# Reading a nanobody interface with CutA

The starting design is a 124-residue nanobody (VHH) directed at the divalent-cation tolerance protein CutA from Vibrionales.

Target sequence: MLKSAVCNRMKEELCIVLTTTDCQKTVQTIIEAALERELSACIQTLPIQSSYKWEGKLHQDSETLLIFKTQKVCYKKLEDLISSLHNYEVPEVIQLSISEGFSPYLTWLKESTRC

Starting design: QVQLQESGGGLVQAGGSLRLSCTTSGFTTPINTLSWFRQAPGEEREFVGAIPVAVGETDYADSVKGRFTISRDNAKNTFYLQMNSLKTEDTAVYYCAKGGGPRNGRGTEFYAYWGQGTQVTVSS

In silico complex, binder last:
Amino acid sequence: MLKSAVCNRMKEELCIVLTTTDCQKTVQTIIEAALERELSACIQTLPIQSSYKWEGKLHQDSETLLIFKTQKVCYKKLEDLISSLHNYEVPEVIQLSISEGFSPYLTWLKESTRC
Amino acid sequence: QVQLQESGGGLVQAGGSLRLSCTTSGFTTPINTLSWFRQAPGEEREFVGAIPVAVGETDYADSVKGRFTISRDNAKNTFYLQMNSLKTEDTAVYYCAKGGGPRNGRGTEFYAYWGQGTQVTVSS
């Protein structure tokens, strides 16, 4: 196996996962559970404003965005964890592939997750 | 599909207590938040309270804070509304409800599934 083939495979193996919630206890519980179960290596949070239409009206909510760094093989377990702990009935849970990254960081990310 | 059924309504004197139950079945998706509403004759449905299943604070309408408590059994199939210090203004049909969309809220528009309701009558 060539060294470059291994590097390309890591790019295809890694992702970020996004979810949002308006409940800080949900944030804390999801973070603790995901890290305890090693389903994510690092979880970053960011305060956001969300705008959307519902029943013909414009709504604006203050939320927290959670950004999970993980492996694609962990996604389904992480999705199940997030949805089971979430306060919304149909929460946002989406995955974005990591196309490129700093190799030592990506190695740490892979080694810090178990799925 | 999710089905919701209220029970435990009845006639009670002002100052009394009553506990309503909401039994859930048809577990194709988990319930993440369960809400209670009420409707007096000639009025629109009014938010009473909501309990998140996993974590979070129970939310109550101002008119019932300190008198009503929402809880859930360990089997996760039944939700309760404990109503204490009842007033004649609490007379209504009480409903439990489950959301169906990507957000929570106090308005009825956020809820896709409703029980048939149970009558609570508070006499003076």
């Amino acid at each position: 196996m060539l060294k470059s083939a291994v590097c390309n495979r890591m790019k295809e193996e890694l992702c970020i996962v996004l979810t949002t919630t308006d409940c800080q206890k949900t944030v804390q519980t999801i973070i603790e559970a995901a890290l305890e179960r090693e389903l994510s290596a690092c979880i970053q949070t960011l305060p956001i404003q969300s705008s959307y239409k519902w029943e013909g009206k414009l709504h604006q909510d203050s939320e927290t965005l959670l950004i999970f760094k993980t492996q694609k093989v962990c996604y389904k377990k992480l999705e199940d964890l997030i949805s089971s702990l979430h306060n919304y009935e149909v929460p946002e849970v989406i995955q974005l592939s990591i196309s490129e990254g700093f190799s030592p960081y990506l190695t740490w990310l892979k080694e810090s997750t178990r799925c | 599909q999710v089905q919701l059924q209220e029970s435990g309504g009845g006639l009670v004197q002002a100052g009394g207590s009553l506990r309503l139950s909401c039994t859930t079945s048809g577990f194709t998706t988990p319930i993440n938040t369960l809400s209670w509403f009420r409707q007096a004759p000639g009025e629109e449905r009014e938010f009473v309270g909501a309990i998140p299943v996993a974590v979070g604070e129970t939310d109550y309408a101002d008119s019932v804070k300190g008198r009503f408590t929402i809880s859930r059994d360990n089997a996760k199939n039944t939700f309760y509304l404990q109503m204490n210090s009842l007033k004649t203004e609490d007379t209504a049909v009480y409903y439990c409800a489950k959301g169906g969309g990507p957000r929570n809220g106090r308005g009825t528009e956020f809820y896709a599934y409703w029980g048939q309701g149970t009558q609570v009558t508070v006499s003076s």

All structures and binding effects described here are computed, not measured. Numbering runs sequentially along each chain rather than by an antibody scheme, and residues belong to the binder unless marked as the target's.

In CDR1, N32 and T33 hydrogen-bond to the target between S83 and E89. In CDR2, A54 rests against target L85, V55 meets target T29, and E57 forms a salt bridge with target K25. In CDR3, K98 pairs with target E89 and R103 with target D61 and E63, while P102 and F110 lie against target W54. Each variant is made from the best design so far, called the working design, and compared with it.

## N32K

Q: N32 hydrogen-bonds to the backbone of target S83, H86 and Y88, leans on target H86, and bonds through its own backbone to target E89. Would N32K be expected to raise or lower binding?

A: Neither; predicted binding is about the same, and the swap is not kept. Lysine retains the bonds to target S83 and E89 and lies along target Y88 and E89. Elsewhere, E109 gains packing with target W54 and a salt bridge to target K57, while K98 loses its packing with target E89. The new contacts may offset the lost ones.

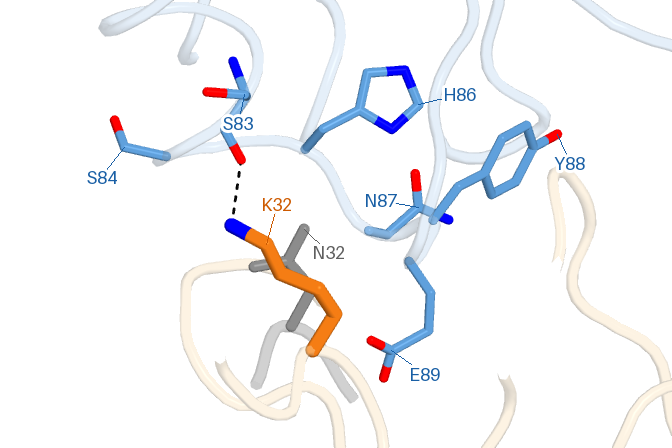
N32K beside target S83 and H86 to E89, with the old side chain gray, the new one orange and target residues blue. Dashes in these pictures mark polar contacts in a single prediction; the description keeps to bonds found in a majority of the models.

## E57T and R103Y

Q: E57 pairs with target K25, while R103 touches target Y52 and Y88 and forms salt bridges with target D61 and E63. Do E57T and R103Y together affect binding?

A: They seem to: predicted binding weakens, and both are dropped. The variant cannot be placed reliably on CutA. Neither new side chain is charged, so lost salt bridges are a plausible cause, though the swaps cannot be judged separately.

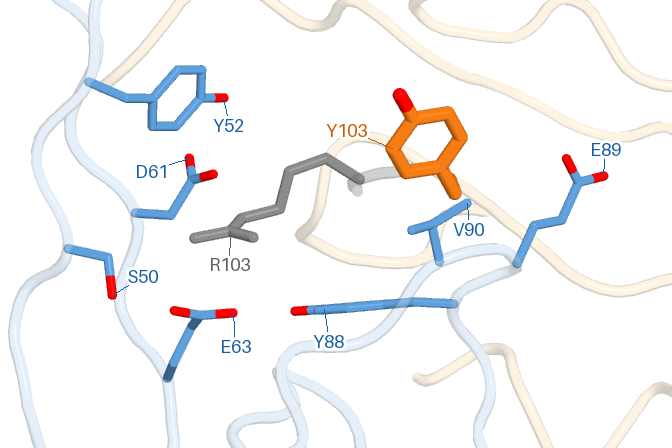
R103Y with target Y52, D61, E63 and Y88.

## N32H and G101V

Q: N32 bonds to the target backbone around H86, and G101 in CDR3 shares a backbone hydrogen bond with target V90. Is N32H with G101V bad news for binding?

A: Yes, binding is predicted to be weaker, so the working design stands. No dependable structure emerges. Valine may crowd the close approach of the backbones, or histidine may fail to reproduce asparagine's hydrogen bonds.

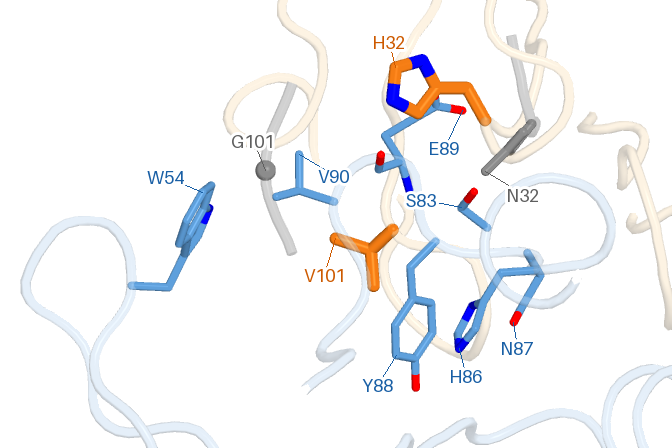
N32H and G101V laid onto the earlier design's pose, with target S83, H86, E89 and V90.

## G99A and F110L

Q: In CDR3, G99 only grazes target E89, and F110 lies against target W54. Might the variant with G99A and F110L bind more poorly?

A: Yes, poorer binding is expected, and neither swap is kept. The new contacts are uncertain. Leucine may cover the target's tryptophan less well than a flat aromatic ring does, or alanine may restrict a loop that needs glycine's flexibility.

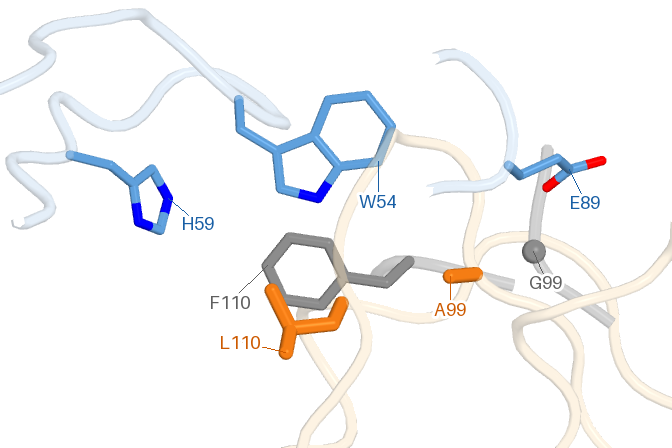
F110L and G99A with target W54, H59 and E89.

## E57D

Q: E57 in CDR2 touches target K25 and forms a salt bridge with it. With E57D, does the binder become less sticky toward the target?

A: No, it is predicted to become stickier, and E57D enters the working design. Aspartate keeps both the packing and the salt bridge, so the contacts do not explain the gain. Perhaps the shorter side chain gives up less freedom on binding.

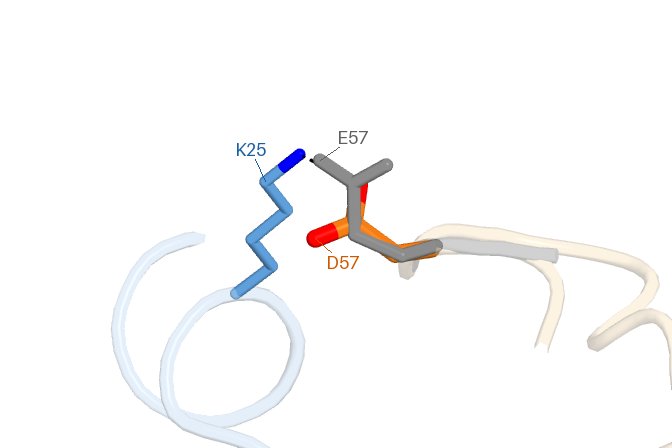
E57D beside target K25.

## I31K and N32E

Q: In CDR1, I31 brushes target E89, while N32 lies along target H86 to E89 and bonds to the backbone there. Would I31K with N32E be expected to raise or lower binding?

A: Lower it, most likely, and by a lot; both are discarded. There is no trustworthy pose to inspect. Glutamate cannot donate hydrogen bonds to backbone carbonyls and may be repelled by target E89, while losing isoleucine could unsettle the loop.

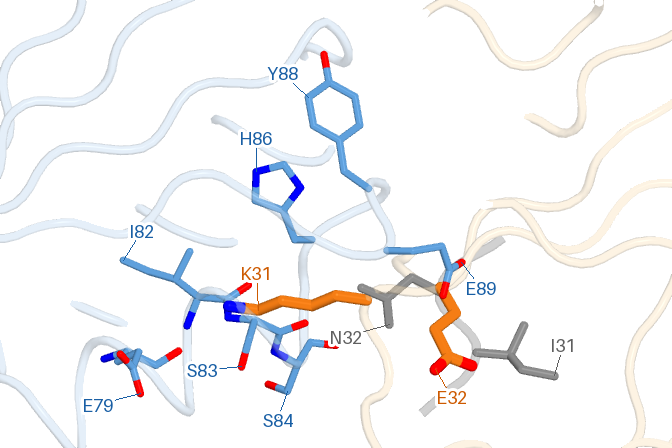
N32E and I31K laid onto the earlier design's pose, with target S83, H86, Y88 and E89.

## A54W

Q: A54 in CDR2 sets its methyl group against L85, in a target helix. Does A54W affect how the nanobody binds?

A: It seems to: computed binding weakens greatly, so alanine stays. This swap alone is responsible, although the variant's position on the target is unresolved. The likely reason is that a spot suited to a methyl group has no room for an indole ring.

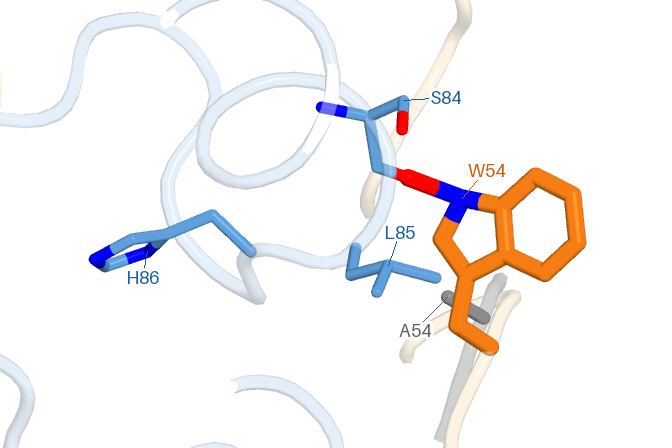
A54W with target S84, L85 and H86.

## N32H and G99L

Q: N32 bonds to the backbone of target S83, H86 and Y88, and G99 scarcely reaches target E89. Is N32H with G99L bad news for binding?

A: Yes, very bad news by prediction, and the pair is set aside. No clear binding arrangement is found. Both variants containing N32H fare poorly, but each also replaces a CDR3 glycine, so the cause could be histidine, added bulk in CDR3, or both.

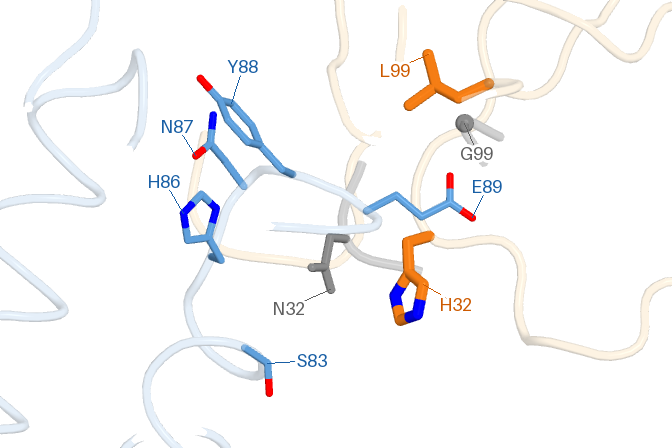
N32H and G99L with target S83 and H86 to E89.

## G56D

Q: G56 in CDR2 makes only glancing contact with target C23 and K25. Might the G56D variant be expected to bind more poorly?

A: No; it is predicted to bind better, and G56D joins E57D in the working design. The backbone of D56 hydrogen-bonds to target K25, while D57 gains contact with target C23 and loses its salt bridge to target K25. The loop may settle more favorably, helped perhaps by extra negative charge near the lysine.

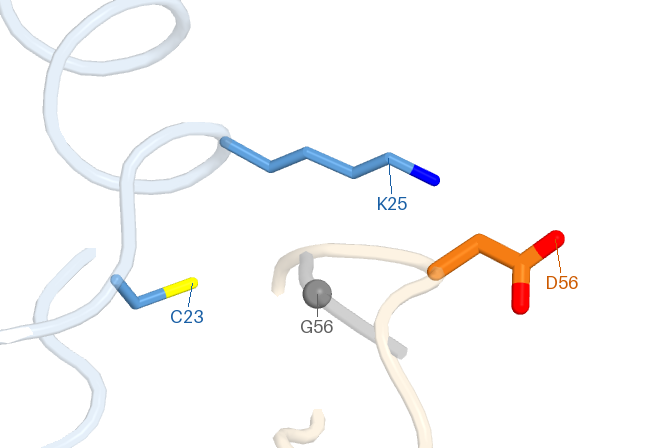
G56D with target C23 and K25.

## N32K and G100S

Q: N32 retains its hydrogen bonds and touches target H86 and N87, while G100 in CDR3 skims target E89 and V90. With N32K and G100S, does the binder become less sticky?

A: No, it is modelled as about equally sticky, and neither swap is adopted. K32 again trades bonds to target H86 and Y88 for packing along target Y88 and E89, probably an even exchange. S100 remains at the fringe of the interface, and E109 loses its packing with target W54.

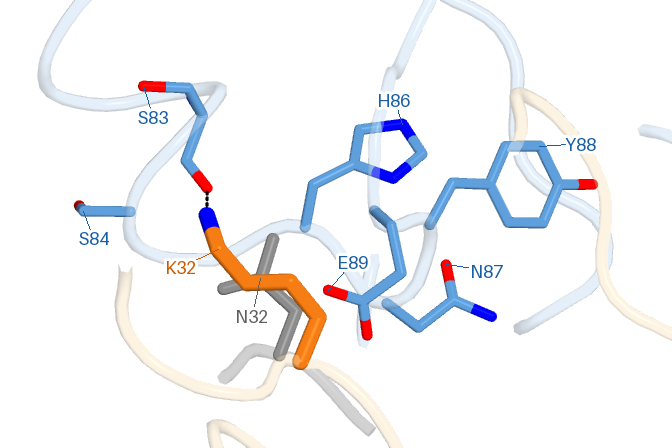
N32K with target S83, N87, Y88 and E89.

## E109F

Q: E109 in CDR3 lies against target W54, E55 and H59, and its backbone hydrogen-bonds to target W54. Would E109F be expected to raise or lower binding?

A: Neither; binding is predicted to be about unchanged, so glutamate stays. Phenylalanine touches the same residues without the hydrogen bond. R103 gains contact with target W54, and F110 loses contact with target H59. These shifts may cancel, and the charge at 109 appears dispensable.

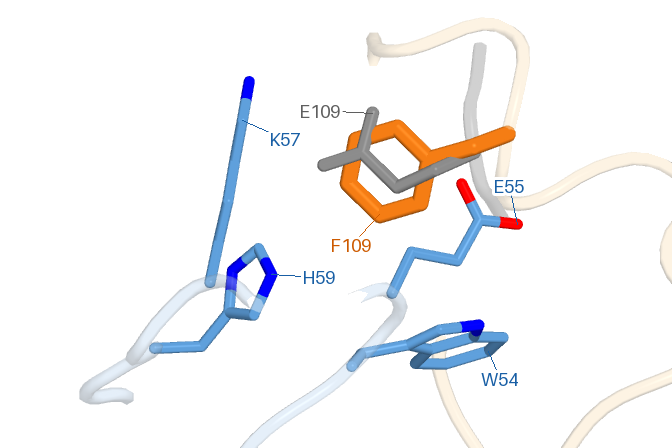
E109F with target W54, E55, K57 and H59.

## D57N and N104Y

Q: D57 rests on target C23 and K25, while N104 in CDR3 bonds to the backbone of target N87 and touches target Y88. Do D57N and N104Y together affect binding?

A: They seem to: modelled binding weakens, and both are dropped. The packing survives at each position, but Y104 lacks the bond to target N87. That loss, the removal of negative charge near target K25, or both could account for the decline.

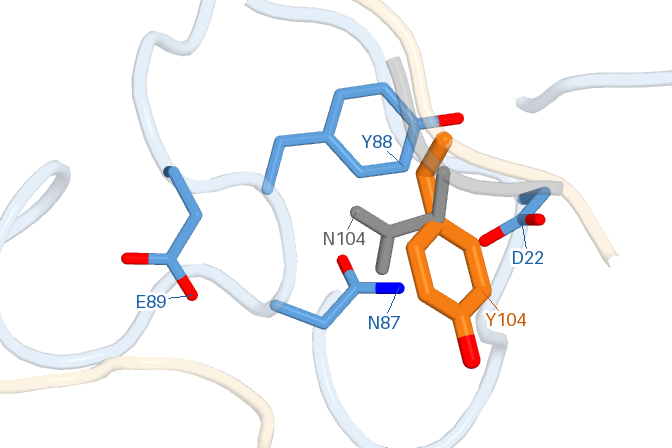
N104Y with target D22, N87, Y88 and E89.

## T33N and G101V

Q: T33 in CDR1 bonds to the backbone of target N87 and, through its own backbone, to target E89. G101 pairs with the backbone of target V90. Is T33N with G101V bad news for binding?

A: Yes, predicted binding is far weaker, and the working design is unchanged. The complex is too uncertain to show contacts. This second setback involving G101V suggests that position 101 has little room, but valine is never tested alone, and T33N could disturb the hydrogen bonds of CDR1.

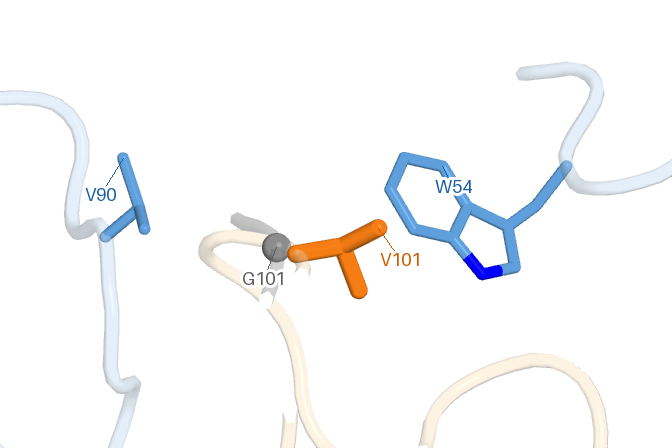
G101V laid onto the earlier design's pose, with target W54 and V90.

## I31K and E109H

Q: I31 lightly touches target E89, and E109 contacts target W54, E55 and H59. Might the variant with I31K and E109H bind more poorly?

A: Yes, much poorer binding is expected, and neither is kept. The nanobody finds no well-defined seat. Position 109 tolerates phenylalanine, whereas both variants with I31K fall sharply, so isoleucine may support the shape of CDR1. A cost from histidine cannot be excluded.

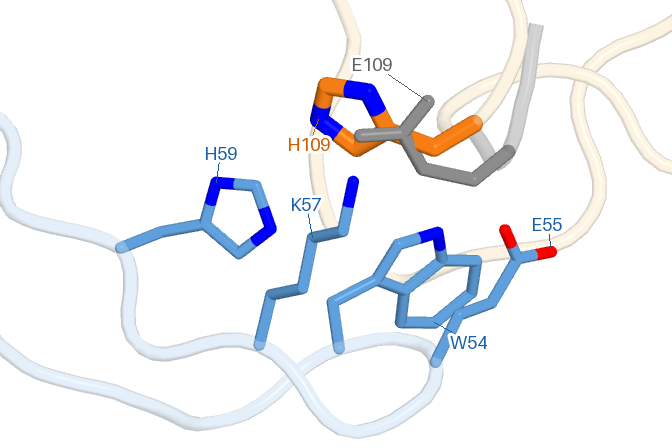
E109H with target W54, E55, K57 and H59.

## N32K and D56G

Q: N32 bonds to the backbone of target S83, H86 and Y88, and the backbone of D56 bonds to target K25. With N32K and D56G, does the binder become less sticky?

A: Yes, it is predicted to be far less sticky, so D56 and N32 stay. K32 sits as it does alongside G100S, but G56 hardly reaches the target. D57 regains its salt bridge with target K25 and leaves target C23, V55 loses contact with target K25, and T33 loses its bond to target E89. Since N32K is about neutral in the earlier variants, undoing G56D is the likelier cause.

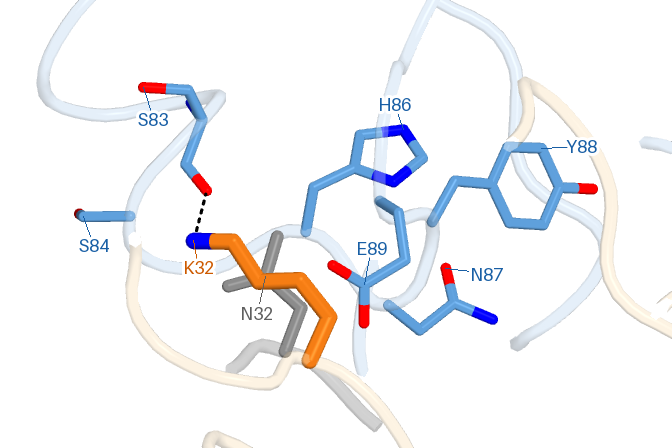
N32K with target S83, S84 and H86 to E89.

## N32K and P52A

Q: N32 makes those same bonds to the target backbone, and P52 in CDR2 just grazes target N87. Would N32K with P52A be expected to raise or lower binding?

A: Raise it, according to the prediction, and both swaps are carried forward. K32 bonds to target S83 and E89 and lies along target N87 to E89, while A52 still only grazes target N87. The backbone bond to target K25 passes from D56 to V55, and P102 gains contact with target V90. T33 loses its bond to target E89, and K98 its packing there. Removing proline may let CDR2 settle better, but P52A is not tested alone and could depend on K32.

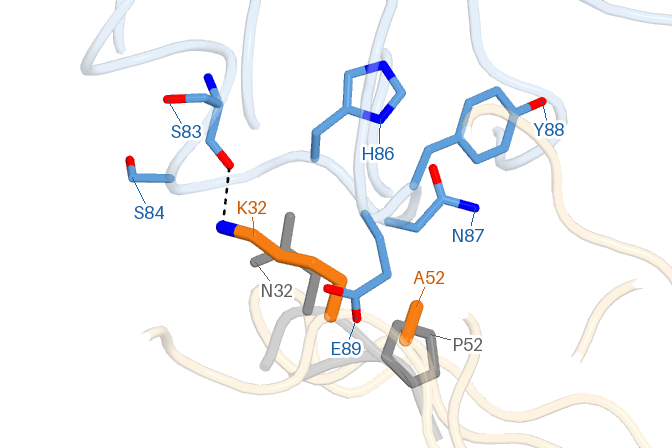
N32K and P52A with target S83, N87, Y88 and E89.

## The resulting design

The best design overall carries N32K, P52A, G56D and E57D. It is predicted to bind far better than the starting design, and its interface is modelled with confidence.

Final sequence: QVQLQESGGGLVQAGGSLRLSCTTSGFTTPIKTLSWFRQAPGEEREFVGAIAVAVDDTDYADSVKGRFTISRDNAKNTFYLQMNSLKTEDTAVYYCAKGGGPRNGRGTEFYAYWGQGTQVTVSS

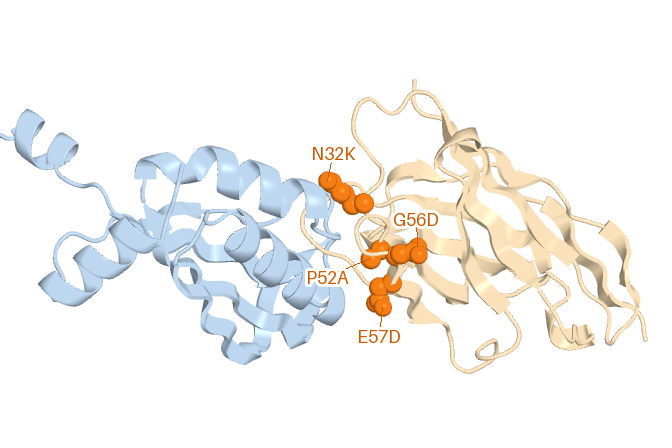
The whole final complex, with the target pale blue, the binder pale orange and the side chains that differ from the start as orange spheres.

## What CutA wants from a binder

The predictions favor hydrogen bonds to the target backbone from S83 to V90, supplied by K32, T33, N104 and the backbone of G101, with K98 pairing with target E89. Position 32 accepts asparagine or lysine, both hydrogen-bond donors.

Near target C23 and K25, they favor aspartates at 56 and 57, even without a direct salt bridge. Beside these, V55 lies against the target helix, a small A54 fits against target L85, and alanine does well at 52 in company with K32. In CDR3, the favored design keeps P102 and the aromatic F110 against target W54, and the positive R103 beside target Y52 and E63. Position 109 accepts glutamate or phenylalanine.

The clearest thing to avoid is a residue as bulky as tryptophan at 54. On the less certain evidence of paired swaps, the predictions also disfavor returning 56 to glycine, replacing G99 or G101, placing lysine at 31 or histidine or glutamate at 32, and giving up the contacts of T33, R103, N104 or F110.